# Nanobody variants against CutA1

The target is CutA1, a divalent ion tolerance protein from Parvibaculaceae.

Target sequence: MSEDALLFIYTTVGDMDAAERIATALVEPGLAACVNIYPGMRSVYRWQGKVEIDEEVSLFIKVPAALSARAMEEVRRLHPYDVPALLEIPLGRVDGDYLAWAKEQTREQRY

Starting nanobody: QWQLVESGGGLVQAGGSLRLSCTASGFTLSDYNTGWYRQTAGNEREWVAFILRDGSTIYADSVKGRFTISRDNAKNTVYLQMNSLKPEDTAVYYCATEGRRKRGKWSWGQGTPVTVSS

Backbone model:
Amino acid sequence: MSEDALLFIYTTVGDMDAAERIATALVEPGLAACVNIYPGMRSVYRWQGKVEIDEEVSLFIKVPAALSARAMEEVRRLHPYDVPALLEIPLGRVDGDYLAWAKEQTREQRY
Amino acid sequence: QWQLVESGGGLVQAGGSLRLSCTASGFTLSDYNTGWYRQTAGNEREWVAFILRDGSTIYADSVKGRFTISRDNAKNTVYLQMNSLKPEDTAVYYCATEGRRKRGKWSWGQGTPVTVSS
């Protein structure tokens, strides 16, 4: 994957406040270009022998491949969960103008 | 049983200061991201300041430079020092932890009211 390629980091949190804190902490220093926050997501999972259904918030974090490891470490540090979902999602073709914008937002952090 | 108890709220003149305290019992507060929220009448709660498990702090834009969050691990207590208070800071202030597992994501205190008069 090219160092200039764009990818997502996917994670989930328990509420909008945690999501906005993480998103802001990544975007302000230019560690991510953008974070999409989707409330109202329902998680179904097994916990202590019981299937649970919870409402959560999904985050898609748009980041150049060169910054992905650093962004993921920062998300892990900020994340409230013991074992958070932290997934890299590679992208195929990205619109050229959008990619250029994303690289500009993260320019200071990249080399 | 996990409990958070807030204290330190009250009536204060604009430009004044208050220090809020939040003491935890039943668990070690420093094992959690912990912070303060506030709620005005007719609005949803909004986060104000957090101290992370590693001790670093983050603030909402509306309070940066005026509020300081700190933690005293020996007293199992988190503080919010509120300086240069404005009438728009009037709210009920809540202490909360962020859950470290998907279930039990929040532990909230009863809240401590703060009124800032002009």

The site on the target combines a helical face (D17, R21, R77, L78), a loop running from H79 to D82, and strands that mix aromatic and acidic side chains (Y45, W47, E52, D54, E56). Numbering is sequential along each chain and follows no antibody scheme.

All structures and binding effects here come from computation, not experiment. Each mutant is made from and compared with the parent sequence, meaning the best design up to that point.

## 1. K102I

In the K102I mutant, predicted recognition of the target is poorer than in the parent sequence. K102, in CDR3, lies against target Y45, E56 and Y81 and forms a salt bridge with E56. Isoleucine gives no reliable pose, so either the lost charge or its branched shape could be responsible.

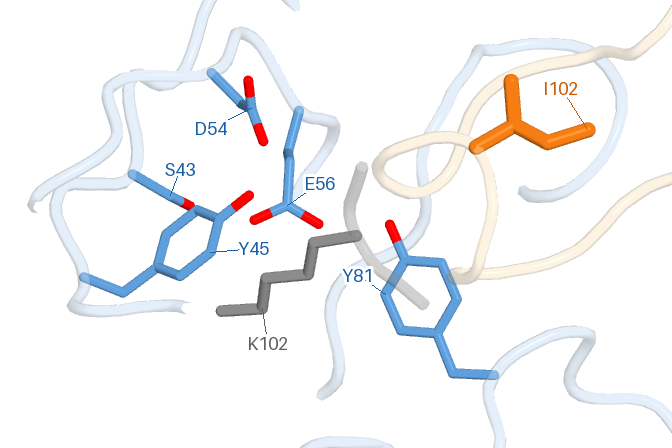
K102I overlaid on the parent pose near target Y45, E56 and Y81, with the old side chain gray, the new one orange and target residues blue. In every panel, a dashed line is a polar contact in that particular model; a bond that most other predictions lack is treated as absent in the text.

## 2. L52F

The expected effect of L52F on affinity is detrimental. L52, in CDR2, rests against target R77 and L78. The mutant cannot be placed confidently, but a rigid aromatic ring may be too bulky for this spot on the helix.

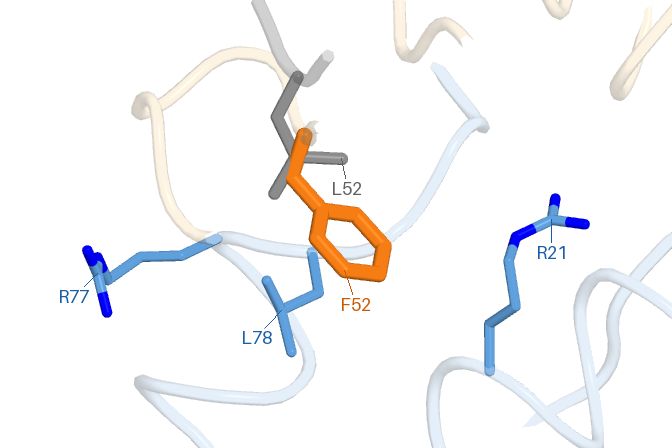
L52F beside target R21, R77 and L78.

## 3. G99E and K102E

With G99E and K102E included, the binder is predicted to underperform the parent sequence. In CDR3, G99 only grazes target P80 and Y81, while K102 pairs with target E56. Two new carboxylates near an acidic surface suggest repulsion, though no dependable structure confirms it.

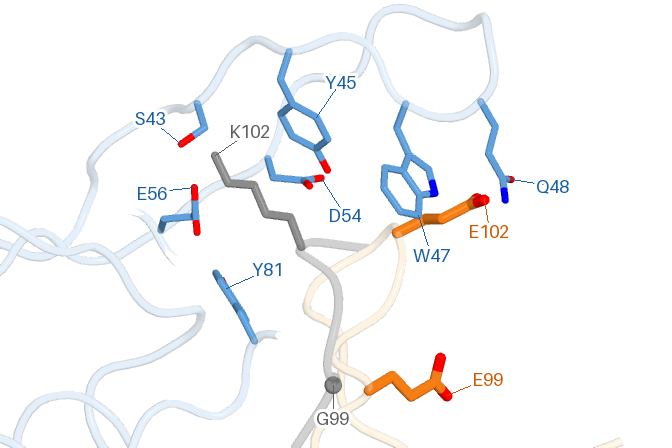
G99E and K102E overlaid on the parent pose, with target Y45, D54, E56 and Y81.

## 4. R100V

Introduced into the binder, R100V compromises predicted affinity. R100, in CDR3, holds target D82 through packing, a salt bridge and a backbone-to-backbone hydrogen bond. Valine's placement is uncertain, but it cannot supply the salt bridge, which plausibly explains the loss.

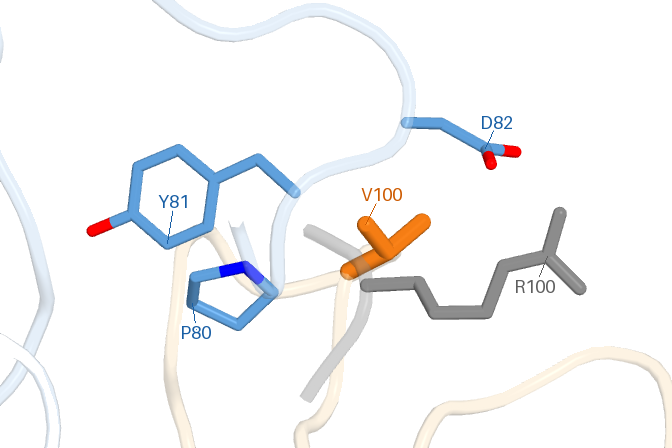
R100V next to target P80, Y81 and D82.

## 5. F50D and K102L

In the F50D/K102L mutant, modelled recognition is poorer than in the parent sequence. The CDR2 ring that leans on target R21 is gone, as is the lysine that pairs with target E56. Aspartate could in principle pair with arginine, but no convincing pose emerges, and the two effects cannot be separated.

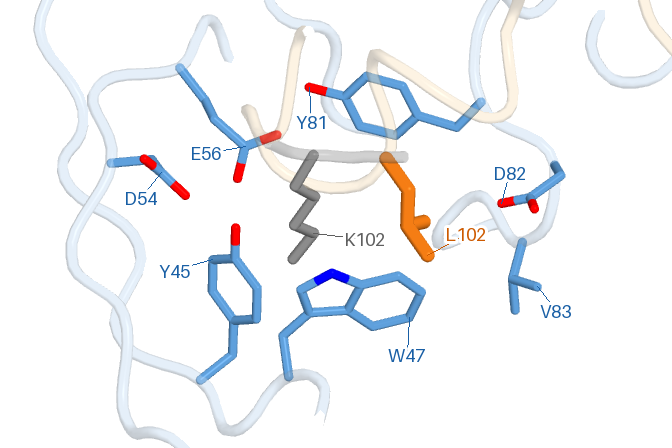
K102L among target Y45, W47, E56 and Y81.

## 6. G99N and R103Y

Together, G99N and R103Y have a detrimental effect on computed affinity. Both CDR3 positions are peripheral in the parent sequence, with R103 just brushing target D54. The contacts do not explain this result, and the mutant's binding geometry is unresolved.

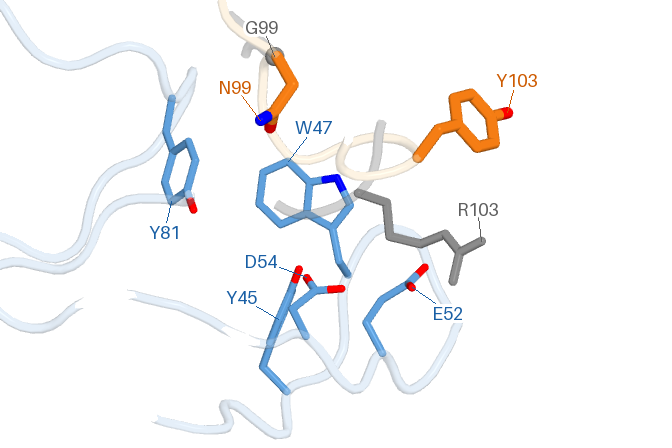
G99N and R103Y near target Y45, E52, D54 and Y81.

## 7. S56I

Carrying S56I, the binder is expected to fall behind the parent sequence. S56, in CDR2, hydrogen-bonds to target R77. Isoleucine removes the hydroxyl and adds bulk, a likely mismatch for this polar contact, although there is no trustworthy pose to inspect.

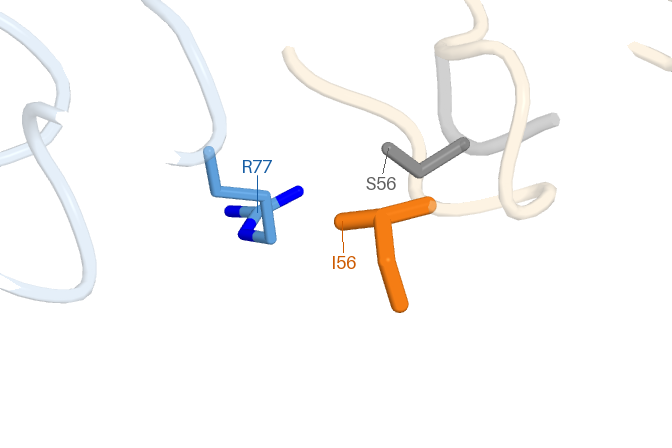
S56I beside target R77.

## 8. F50G and R101L

Introducing F50G and R101L lowers predicted affinity. In the parent sequence, F50 covers target R21, and R101 in CDR3 lies against target W47. Glycine has no side chain to pack, and leucine lacks arginine's cationic attraction to aromatic rings. Either loss could matter in this poorly defined complex.

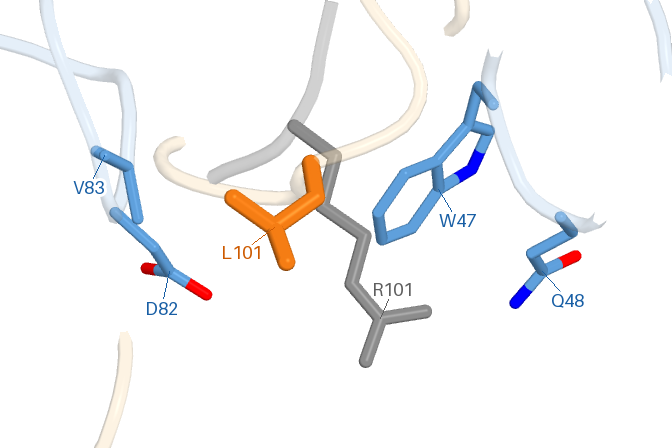
R101L near target W47, Q48 and D82.

## 9. G99M and R101L

In the G99M/R101L mutant, computed recognition is weaker than in the parent sequence. The arginine against target W47 is again replaced, while methionine adds bulk where glycine skims target P80. No clear pose results, and since R101L again has a partner, its own cost is unknown.

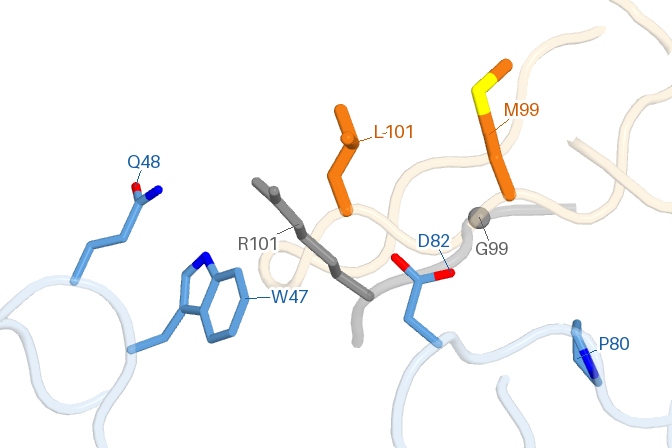
G99M and R101L with target W47, Q48, P80 and D82.

## 10. R53S

The predicted effect of R53S on affinity is unfavorable. R53, in CDR2, hydrogen-bonds to the backbone of target H79 and forms a salt bridge with target D82. Serine is not reliably positioned, but it is uncharged and probably too short to reach that loop.

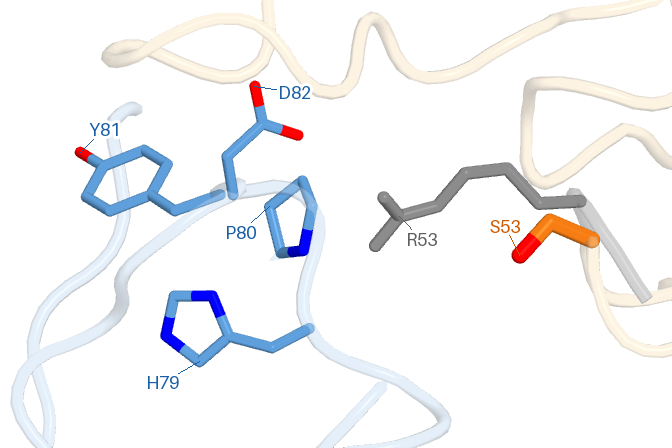
R53S facing target H79, P80, Y81 and D82.

## 11. G99H and R100G

With G99H and R100G present, the binder is expected to underperform the parent sequence. Glycine cannot reproduce the salt bridge from R100 to target D82. Shifting the flexible glycine along by one position might also reshape CDR3, though the model is too uncertain to tell.

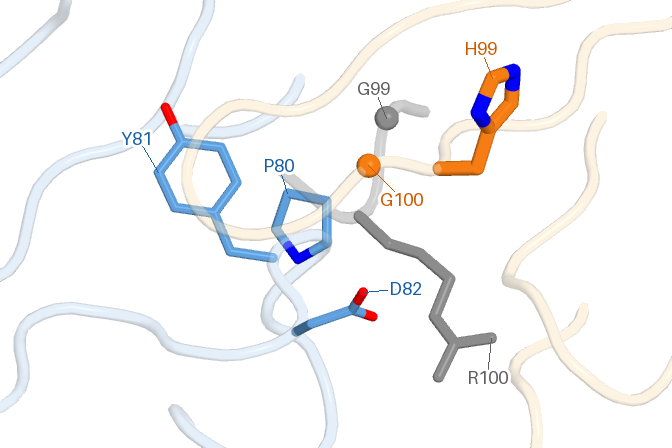
G99H and R100G beside target P80, Y81 and D82.

## 12. L29F and R103G

Introduced together, L29F and R103G improve predicted affinity, and this mutant becomes the parent sequence. Position 29, in CDR1, makes no stable target contact before or after, and G103 only skims target Y45 and D54.

The gains appear next door: binder R101 forms a salt bridge with target E52, and the K102 backbone hydrogen-bonds to target Y45. Meanwhile, framework K64 loses its salt bridge with target E28. Glycine may let CDR3 settle against the strands, but F29 could also help from within the nanobody.

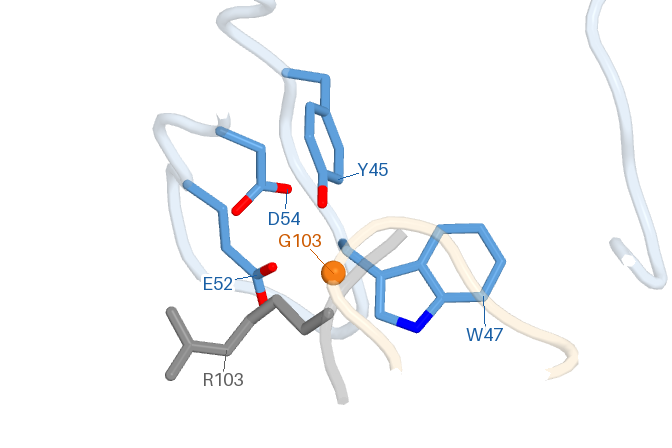
R103G near target Y45, W47, E52 and D54.

## 13. E98D

In the E98D mutant, predicted recognition is far poorer than in the new parent sequence. E98, in CDR3, forms a salt bridge with target R21 and touches target P80. Aspartate keeps the charge but is one methylene shorter. No credible pose is found, so the likely importance of reach remains an inference.

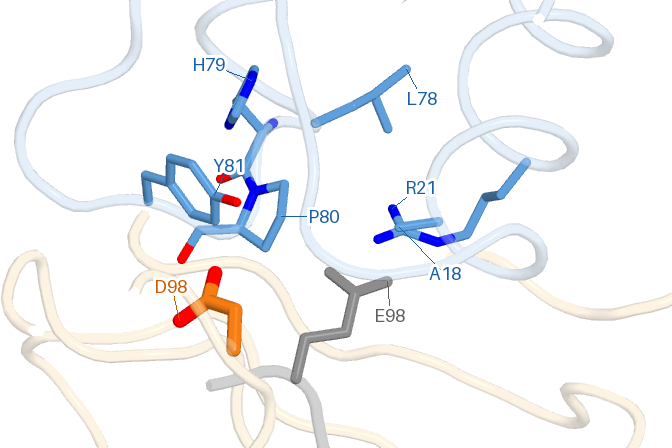
E98D with target R21, H79 and P80.

## 14. R100Y

The effect of R100Y on modelled affinity is strongly detrimental. Tyrosine is large and can hydrogen-bond, but it cannot replace arginine's charge against target D82. Although its orientation is unsettled, the result suggests that size alone is insufficient here.

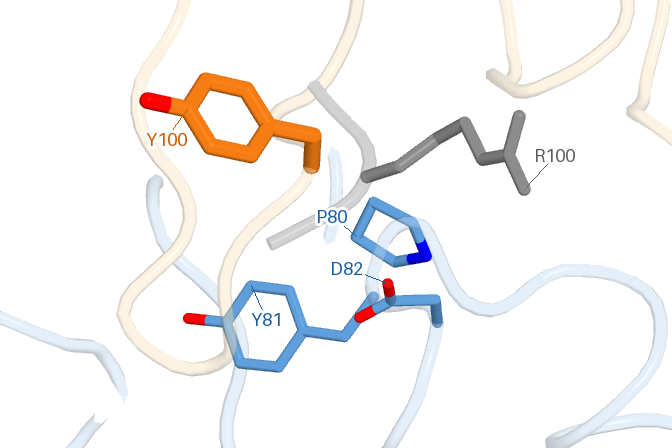
R100Y next to target P80, Y81 and D82.

## 15. K102R

With K102R, the binder is predicted to track the parent sequence closely, and the replacement is not kept. Arginine preserves the salt bridge to target E56 and the backbone hydrogen bond to target Y45. Its packing extends to target S43 and E56 without evident benefit.

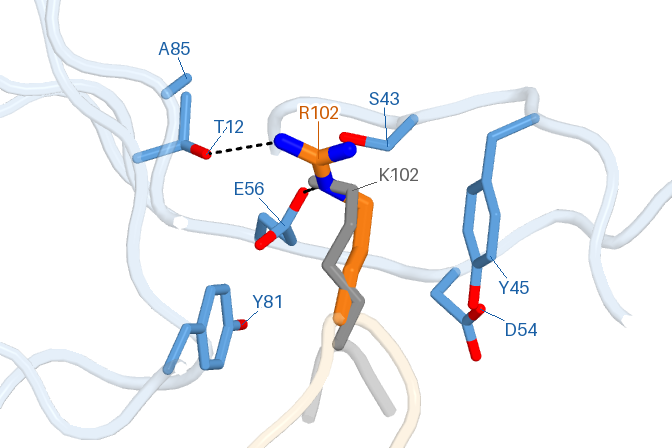
K102R among target S43, Y45, E56 and Y81.

## 16. R100S and G103L

Introducing R100S and G103L severely compromises computed affinity. Serine gives up the charge pairing with target D82, and leucine may crowd or stiffen the loop near target Y45 and D54. The complex is ill-defined, and neither replacement can be blamed alone.

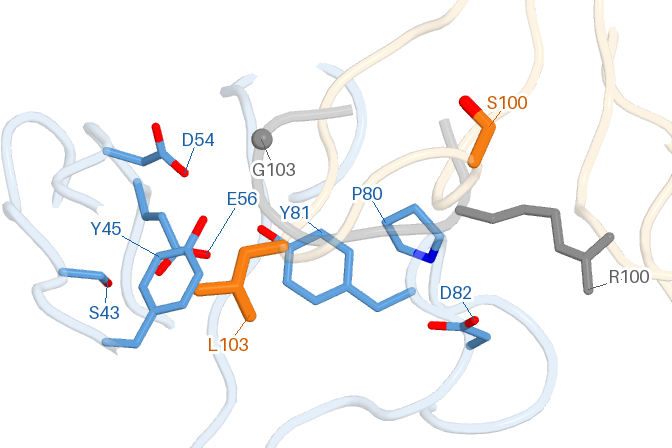
R100S and G103L with target Y45, D54, Y81 and D82.

## 17. K102P

In the K102P mutant, predicted recognition is greatly improved, making this the parent sequence. Proline sits against target Y45, E56 and Y81, giving up lysine's salt bridge and backbone hydrogen bond. Binder R101 gains a hydrogen bond to target Y45, while binder R53 and W106 lose theirs to target H79 and D15, respectively.

Proline restricts the backbone and packs well against aromatic rings, so it may hold CDR3 in a suitable shape. Positive charge is evidently dispensable here, so charge loss alone is a doubtful explanation for K102I, although that mutant has a different parent sequence.

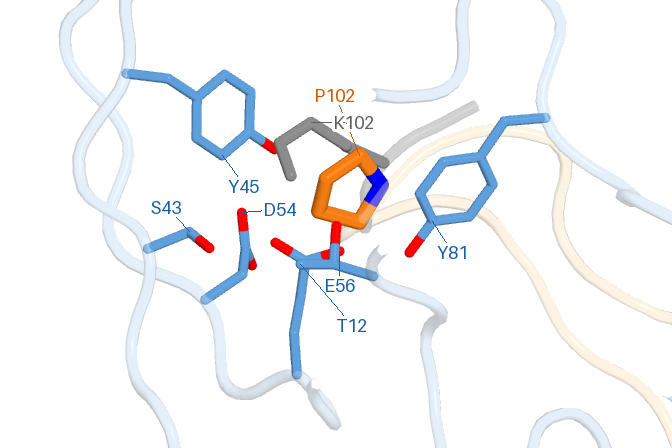
K102P beside target Y45, E56 and Y81.

## 18. W106T

The expected effect of W106T on affinity is beneficial, and the replacement is kept. In the parent sequence, this CDR3 tryptophan merely rests on target D15. Threonine hydrogen-bonds to D15 through both backbone and side chain, and a small hydroxyl donor plausibly suits that carboxylate better.

Neighboring contacts shift too. The binder's G103 backbone gains a hydrogen bond to target Y81, and K105 gains one to the backbone of target G14. Binder P102 trades its packing against target E56 and Y81 for target W47, and R101 loses its hydrogen bond to target Y45.

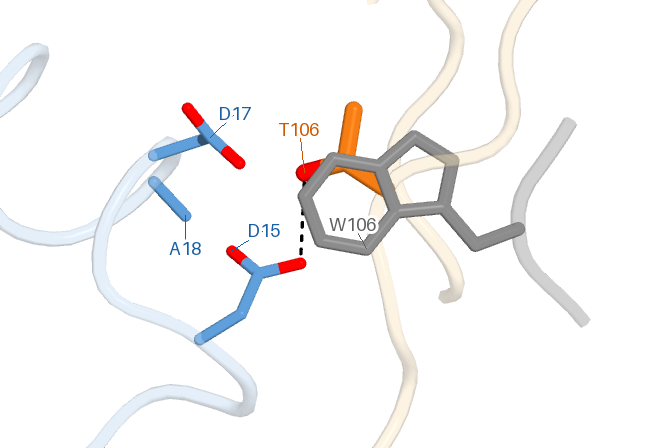
W106T near target D15, D17 and A18, with the previous binder overlaid on the new pose.

## What this target wants from a binder

The best design overall carries L29F, K102P, R103G and W106T, and is predicted to bind far better than the starting nanobody.

Final sequence: QWQLVESGGGLVQAGGSLRLSCTASGFTFSDYNTGWYRQTAGNEREWVAFILRDGSTIYADSVKGRFTISRDNAKNTVYLQMNSLKPEDTAVYYCATEGRRPGGKTSWGQGTPVTVSS

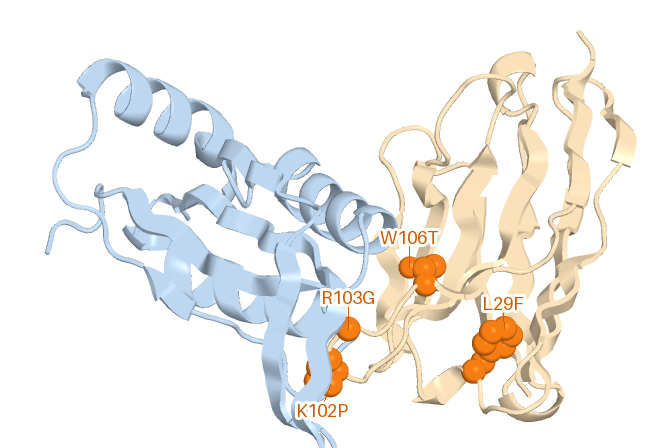
The whole final complex, with the target pale blue, the binder pale orange and side chains that differ from the start as orange spheres.

The predictions favor long charged side chains at the center of the interface: binder R53 and R100 for target D82, and E98 for target R21. Along the helices, they favor leucine at binder position 52 and a small hydrogen-bonding residue at 56. Binder F50 and framework W47 cover target R21, though neither is tested alone.

Toward the strands, the favored CDR3 has arginine at 101 for target W47 and E52, proline at 102 against the aromatic patch, and glycines at 99 and 103. The evidence for 99, 101 and 103 comes only from paired replacements. Further along, threonine at 106 suits target D15.

The models argue against removing the arginines that meet target D82, shortening binder E98, adding bulk at binder positions 52 or 56, or assuming that any nonpolar residue at 102 will do what proline does.